# Mutating a nanobody against a Paenibacillus peptidase A2 domain

The target is a peptidase A2 domain-containing protein from Paenibacillus.

Target sequence: MKLNMIYGLPFVDAVFSHRGKEITVSNVLIDTGSATTLLSAEIALELGLEPELTDTIQTMRGVGGKEFVYEKNLDKLTLDSASILEYTIQIGDMDYGIHINAIIGTDFLTNAKIVVDLSELEIYVKVK

Starting nanobody, numbered sequentially along its chain: EVQLVESGGGLVQAGGSLRLSCVASGIIVERRTLAWYRQPPGNERDWVATITRKGTFYADSVKGRFTVSRDNAKNTLYLQMNSLEPEDTATYYCWDLRSNIWGQGTLVTVSS

Computed backbone of the complex, before any changes:
């Protein structure tokens, strides 16, 4: 899968699936500096991932201080040829001054065995 | 520090309308993901509606009857409630996702 380099950052499309709905999400940042995978609140709500009082709340440190996200179990997340079922993602108010719809962190990249090849500007699933 | 203050609750007859307000301080509502929740007597707090930068979203039970909006000049979130039913009786709360701050709530009672 080819990386789309925007402002020097690697973006891809990824497919988020929940309760029979499937959205191909553009402007997904591949971020080896994030331990977690995030989805914007507006896309999560389109998928039916509405926040519930019983949802786990986590904190994030950003430029503006501490920010909160809620966790949901997503039915399926697909990146390139890799899919992970029943995947816990974080959902937040992603207003970072650039257009980012989701962040794929090292949690997913390691679990899905993704290689990020910045020399060829691509990602792929490690074979073997 | 973030504060959210709800107002506009009260007693209303079934079929009536009411507008709730949530005045914010410590944040600028224009770009925030903000939500309304409600807690019926003796029950858990349930999601009602959310406004994001790009859209509005509603629970099935209120869709078509309730409208969430904001007034950026007044830094205020609104919930317009139409065609009210006794099942809409609850304490209504506003919530800011980014700060995880709740308001104190405002009581709405819908009588038959």
């Amino acid at each position: 899968m080819k990386l789309n380099m925007i402002y020097g950052l690697p973006f891809v499309d990824a497919v988020f699936s929940h309760r029979g709905k499937e959205i191909t999400v553009s402007n997904v940042l591949i971020d080896t500096g994030s331990a977690t995978t995030l989805l914007s609140a507006e896309i999560a709500l389109e998928l039916g991932l509405e926040p519930e009082l019983t949802d786990t709340i986590q904190t994030m440190r950003g430029v503006g201080g501490k920010e909160f996200v809620y966790e949901k179990n997503l039915d399926k997340l697909t990146l390139d040829s890799a899919s992970i079922l029943e995947y816990t993602i974080q959902i937040g108010d992603m207003d970072y001054g650039i257009h980012i719809n989701a962040i794929i962190g090292t949690d997913f990249l390691t679990n899905a065995k993704i290689v990020v090849d910045l020399s060829e500007l691509e990602i792929y699933v490690k074979v073997k | 520090e973030v504060q959210l203050v709800e107002s506009g609750g009260g007693l209303v007859q079934a079929g009536g309308s009411l507008r709730l307000s949530c005045v914010a301080s410590g944040i600028i509502v224009e770009r925030r993901t903000l939500a309304w929740y409600r807690q019926p007597p003796g029950n858990e707090r349930d999601w009602v509606a959310t406004i994001t930068r790009k859209g509005t979203f509603y629970a099935d039970s209120v869709k078509g009857r309730f409208t969430v909006s904001r007034d950026n000049a007044k830094n205020t979130l609104y919930l317009q409630m139409n065609s009210l039913e006794p099942e809409d009786t609850a304490t209504y709360y506003c919530w800011d996702l980014r700060s995880n701050i709740w308001g104190q709530g405002t009581l709405v009672t819908v009588s038959s």

All structures and outcomes here are computed predictions, not laboratory measurements.

## Ser99Tyr

Ser99, in the binder's CDR3 loop, only grazes target Phe68. What does tyrosine do there?

Computed binding goes down, so the starting design remains the parent sequence for the next step. The ring hardly engages Phe68 either, and binder Arg53 loses its hydrogen bond to the backbone of target Met94.

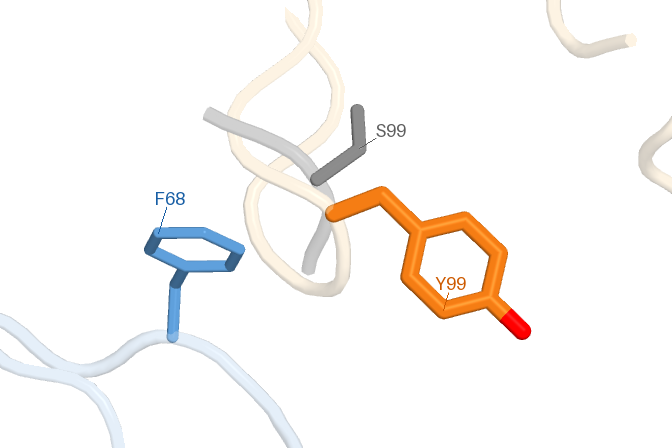
Ser99Tyr beside target Phe68, with the old side chain gray, the new one orange and the target blue. Only one of the repeated predictions is pictured each time, with dashes for its possible hydrogen bonds; the description keeps to bonds found in a majority of the models.

## Leu97Thr + Asn100Ser

In CDR3, Leu97 rests against target Tyr70, Gly92 and Asp93, and Asn100 against target Phe68. What if both shrink?

The calculation strongly disfavors the pair and finds no reliable binding pose. Lost nonpolar packing may contribute, but either mutation could be responsible.

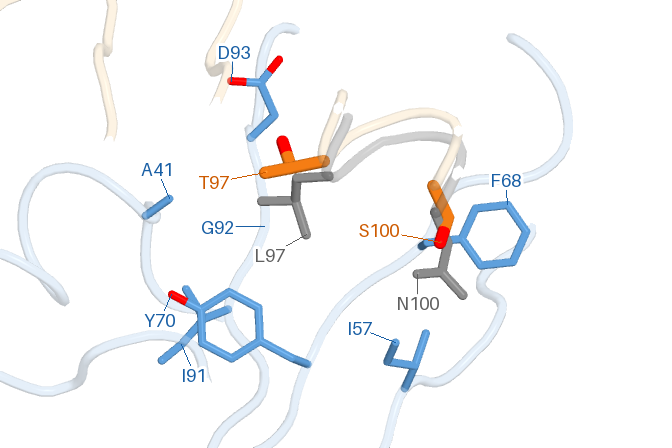
Leu97Thr + Asn100Ser near target Phe68, Tyr70, Gly92 and Asp93.

## Thr50Pro

Thr50 in CDR2 touches target Leu45. How does proline compare?

Computed binding goes up, and Pro50 joins the parent sequence. It still meets Leu45, which its nonpolar ring probably suits better than a hydroxyl does. Other contacts shift: binder Thr33 now packs against target Ala41 instead of Asp93, and binder Arg98 gains a salt bridge to target Glu67.

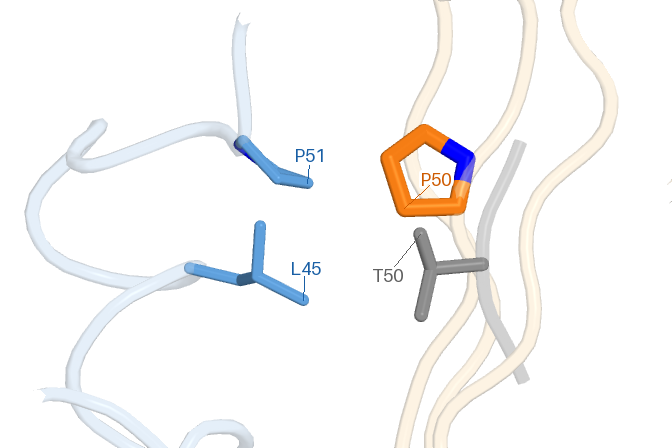
Thr50Pro with target Leu45 and Pro51.

## Phe57Tyr + Leu97Met

Phe57 in CDR2 lies on the target helix at Leu45 and Glu46, while binder Leu97 meets target Tyr70 and Gly92. What follows from changing both?

This step is heavily disfavored by the calculation. Tyr57 hydrogen-bonds to the backbone of target Glu42 but leaves Glu46, and Met97 adds target Ala41 and Asp93. These contacts do not explain so large a loss.

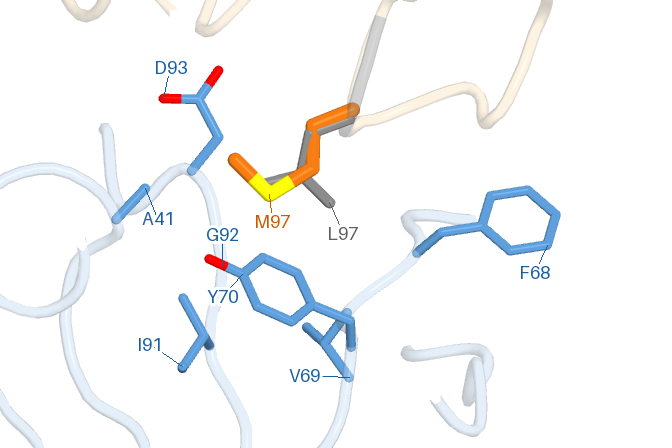
Leu97Met among target Ala41, Tyr70, Gly92 and Asp93.

## Arg32Ser + Leu97Phe

Arg32 in CDR1 just brushes target Asp93, and binder Leu97 sits on target Tyr70 and Gly92. How do serine and phenylalanine fare?

Computed binding falls sharply, and the nanobody cannot be placed with confidence. The ring may be too bulky, though this step cannot separate that from the loss of arginine.

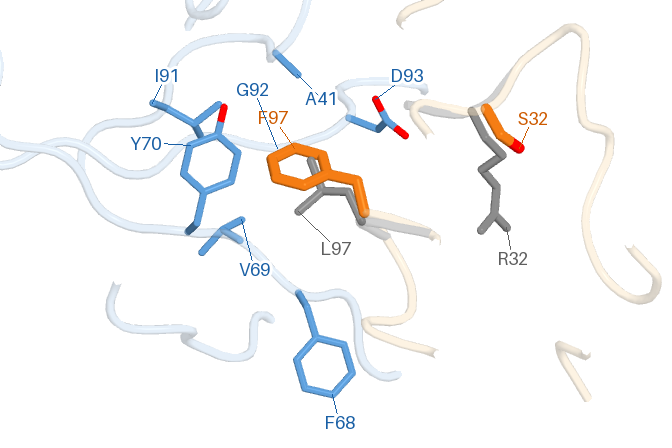
Arg32Ser + Leu97Phe laid onto the parent's pose, near target Tyr70, Gly92 and Asp93.

## Arg53Ser + Arg98Val

Arg53 in CDR2 forms a salt bridge with target Glu42. Arg98 in CDR3 forms others with target Glu67 and Asp95, and bonds backbone to backbone with target Phe68. What happens without these arginines?

Computed binding drops steeply, leaving no dependable pose. Neither replacement can make a salt bridge, which probably matters on such an acidic surface.

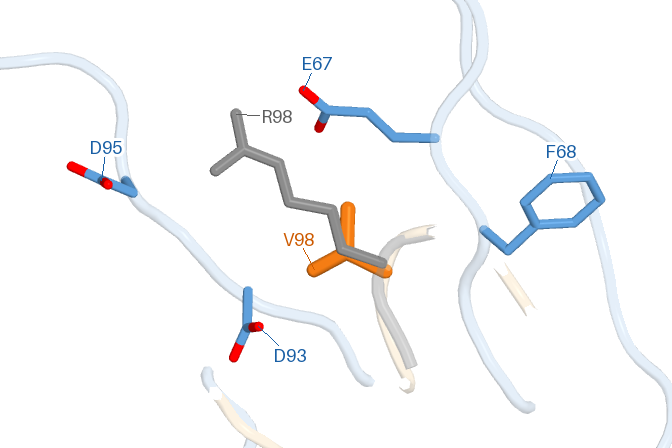
Arg98Val laid onto the parent's pose, with target Glu67, Phe68, Asp93 and Asp95.

## Gly55Gln

Gly55 in CDR2 has no consistent contact with the target. What does adding a side chain do?

The calculation favors it, and Gln55 is carried forward. Its amide hydrogen-bonds to target Glu42 and Glu46. Binder Thr52 also gains a hydrogen bond to Glu42, while binder Arg53 loses its salt bridge there. Supplying donors to both helix carboxylates is the likely benefit.

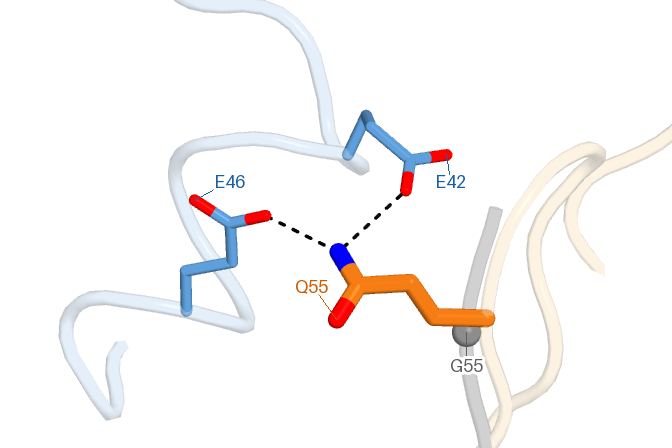
Gly55Gln with target Glu42 and Glu46.

## Thr52Asp + Phe57Trp

In CDR2, Thr52 hydrogen-bonds to target Glu42, and Phe57 covers target Leu45 and Glu46. What about an acid and a larger ring?

Together they are strongly disfavored by the calculation, and the pose is uncertain. Asp52 may repel Glu42, and tryptophan may crowd the helix.

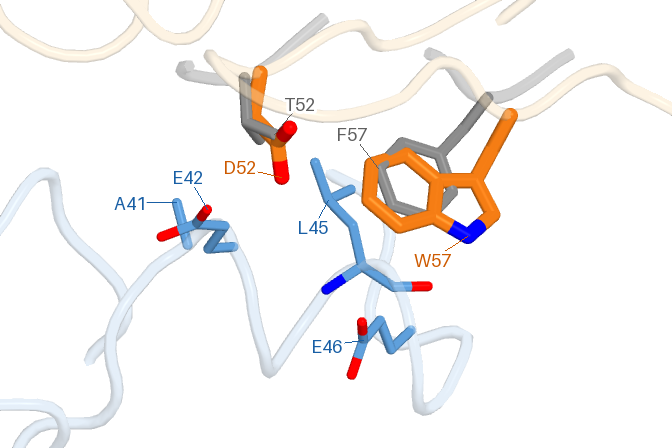
Thr52Asp + Phe57Trp beside target Glu42, Leu45 and Glu46.

## Thr52Ile + Lys54Ser

Thr52 and its CDR2 neighbor Lys54 both touch target Glu42. How do isoleucine and serine serve instead?

Computed binding goes far down, with no trustworthy arrangement of the complex. Glu42 loses both the threonine hydroxyl and a nearby positive charge, and either could matter.

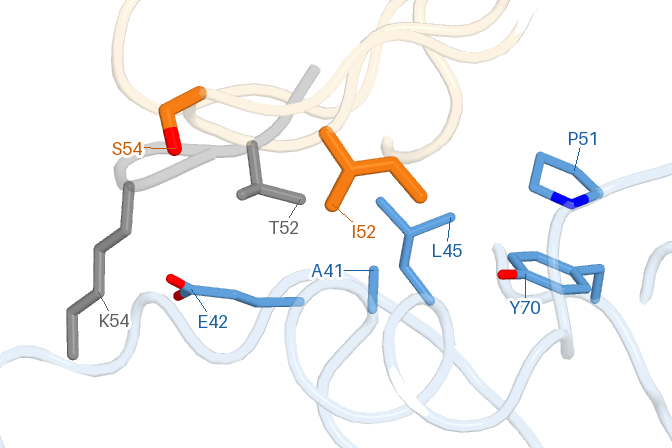
Thr52Ile + Lys54Ser near target Ala41, Glu42 and Leu45.

## Lys54Asn + Gln55Ser

Binder Lys54 leans on target Glu42, and binder Gln55 bonds to both Glu42 and Glu46. Do shorter polar residues make a difference?

Computed binding is about level, and the parent sequence is kept. Ser55 and the Asn54 backbone each hydrogen-bond to Glu42, so the added backbone bond may offset the lost reach to Glu46.

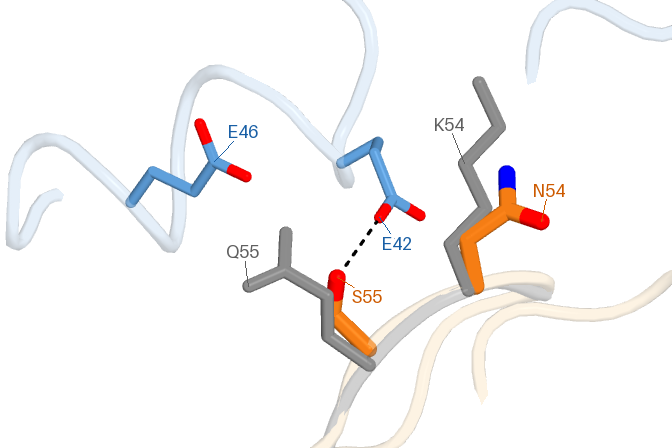
Lys54Asn + Gln55Ser with target Glu42 and Glu46.

## Leu97Phe

Binder Leu97 lies against the target strands at Tyr70 and Gly92. What does phenylalanine do on its own?

It lowers computed binding greatly. The ring adds contacts with target Ala41, Ile91 and Asp93, but touching more need not mean fitting better. Since every replacement tried here accompanies a large loss, the site seems to prefer leucine's size and shape.

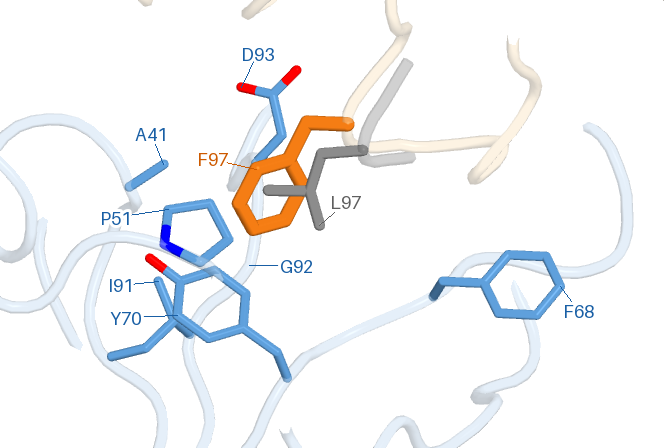
Leu97Phe among target Ala41, Tyr70, Ile91, Gly92 and Asp93.

## Thr52Tyr

Binder Thr52 packs against target Glu42 and hydrogen-bonds to it. What if its hydroxyl sits on a ring instead?

The calculation strongly disfavors this mutation, and no convincing pose emerges. Tyrosine holds its hydroxyl much farther out. Along with the aspartate and isoleucine variants, this suggests a need for a small, neutral donor.

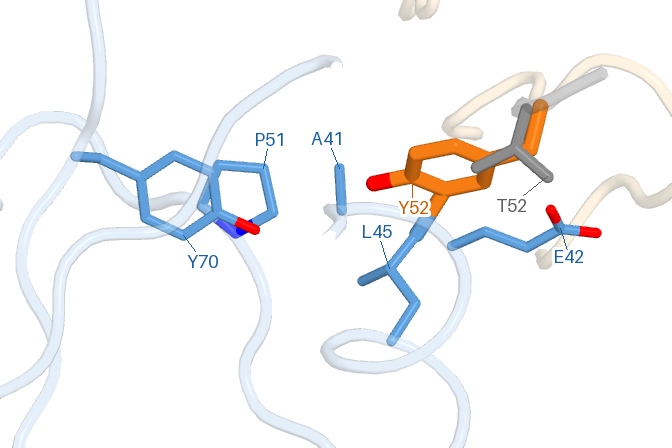
Thr52Tyr near target Ala41, Glu42 and Leu45.

## Ile28Asp + Thr33Val

In CDR1, Ile28 makes no lasting target contact. Thr33 touches target Ala41 and hydrogen-bonds to target Asp93 through both side chain and backbone. What comes of changing the two?

Computed binding rises, and both mutations enter the parent sequence. Val33 gives up the side-chain bond but keeps the packing and backbone bond, while Asp28 finds no steady partner. Binder Arg53 gains a salt bridge to Asp93 and a hydrogen bond to its backbone, although binder Asp96 now brings a like charge close. Removing the hydroxyl may free Asp93 for the arginine, but neither mutation is tested alone.

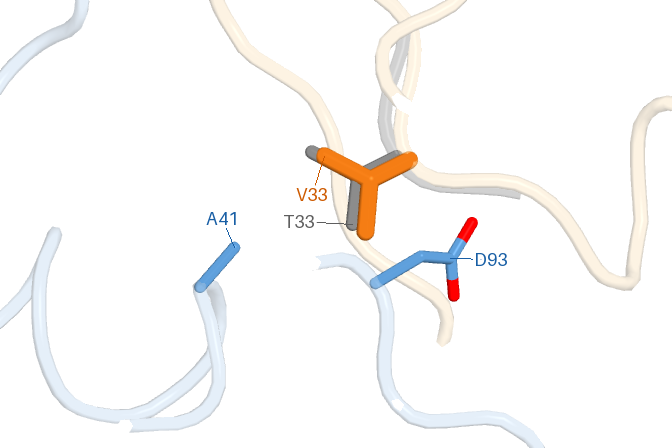
Thr33Val with target Ala41 and Asp93.

## Val33Ile + Lys54Asn

Binder Val33 sits against target Ala41 and Asp93, and binder Lys54 against target Glu42. How do isoleucine and asparagine compare?

Computed binding goes down a long way. Ile33 keeps valine's contacts and Asn54 bonds to Glu42, but binder Arg53 loses its bond to the Asp93 backbone and binder Gln55 its bond to Glu42. Asn54 is tolerated in an earlier pairing, so the extra bulk at 33 is a plausible but unproven cause.

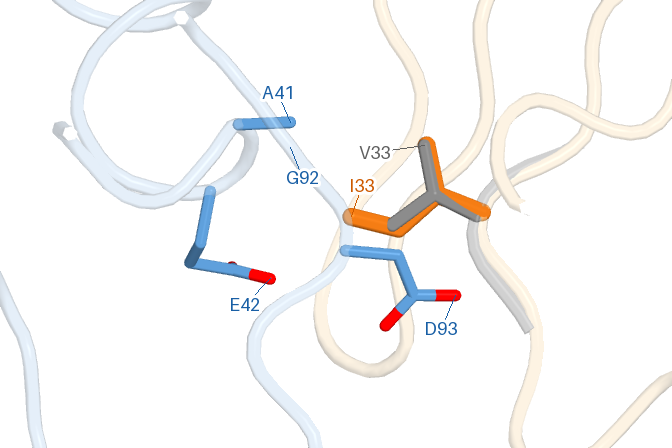
Val33Ile near target Ala41, Glu42, Gly92 and Asp93.

## Arg98Gly + Ser99Tyr

Binder Arg98 now lies along target Glu67 and Asp93 and bonds to the backbones of target Phe68 and Asp95. Binder Ser99 skims Phe68. What do glycine and tyrosine bring?

The pair is heavily disfavored by the calculation. Gly98 retains only the backbone bond to Phe68, and Tyr99 adds little contact. Losing arginine probably hurts, though Ser99Tyr is also disfavored alone.

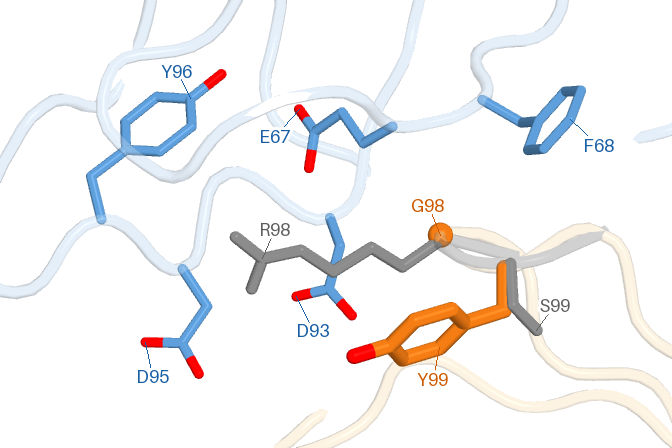
Arg98Gly + Ser99Tyr with target Glu67, Phe68, Asp93 and Asp95.

## Asn100Leu

Asn100 in CDR3 rests on target Phe68. What does a nonpolar side chain do here?

Computed binding drops sharply, and the mutation is not kept. Leu100 still touches Phe68 and also reaches target Ile57, so the contacts leave the loss unexplained.

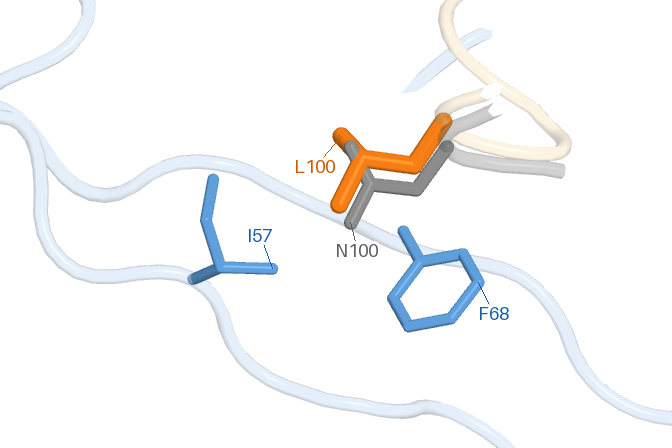
Asn100Leu beside target Ile57 and Phe68.

## Ile28Asp + Thr33Val + Thr50Pro + Gly55Gln

Which design comes out best overall?

The one with these four mutations. Its computed binding is far above that of the start, and its interface is predicted with confidence.

Final sequence: EVQLVESGGGLVQAGGSLRLSCVASGIDVERRVLAWYRQPPGNERDWVAPITRKQTFYADSVKGRFTVSRDNAKNTLYLQMNSLEPEDTATYYCWDLRSNIWGQGTLVTVSS

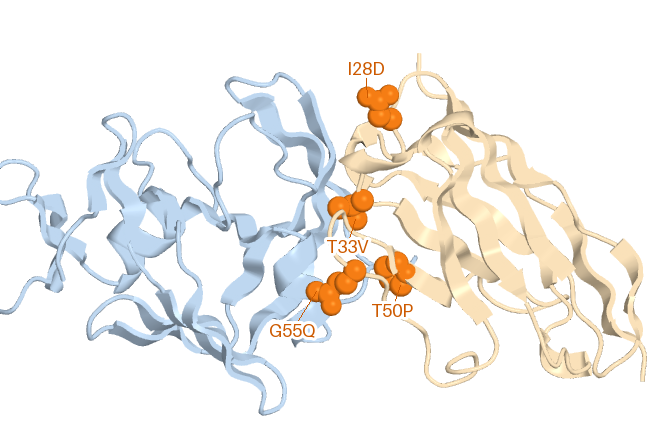
The final complex, with the target pale blue, the binder pale orange and the side chains that differ from the start as orange spheres.

## What does this target want from a binder?

Along the target helix, the predictions favor nonpolar binder residues, Pro50 and Phe57, against Leu45. They also favor neutral hydrogen-bond donors: compact Thr52 for target Glu42, and Gln55 for both Glu42 and Glu46.

Around target Glu67, Asp93 and Asp95, they favor keeping binder Arg31, Arg53 and Arg98, with a small branched residue at 33 whose backbone bonds to Asp93. On the target strands, binder Leu97 fits Tyr70 and Gly92, while binder Asn100 and the Arg98 backbone hold Phe68. Framework residues Tyr37, Arg45, Trp47 and Trp102 meet the target loop from Glu50 to Leu53.

The predictions disfavor tyrosine at binder positions 52 and 99, phenylalanine at 97, leucine at 100, and the pairs that remove Arg98. Extra contacts alone are a poor guide, since several variants touch more of the target while computed binding goes down.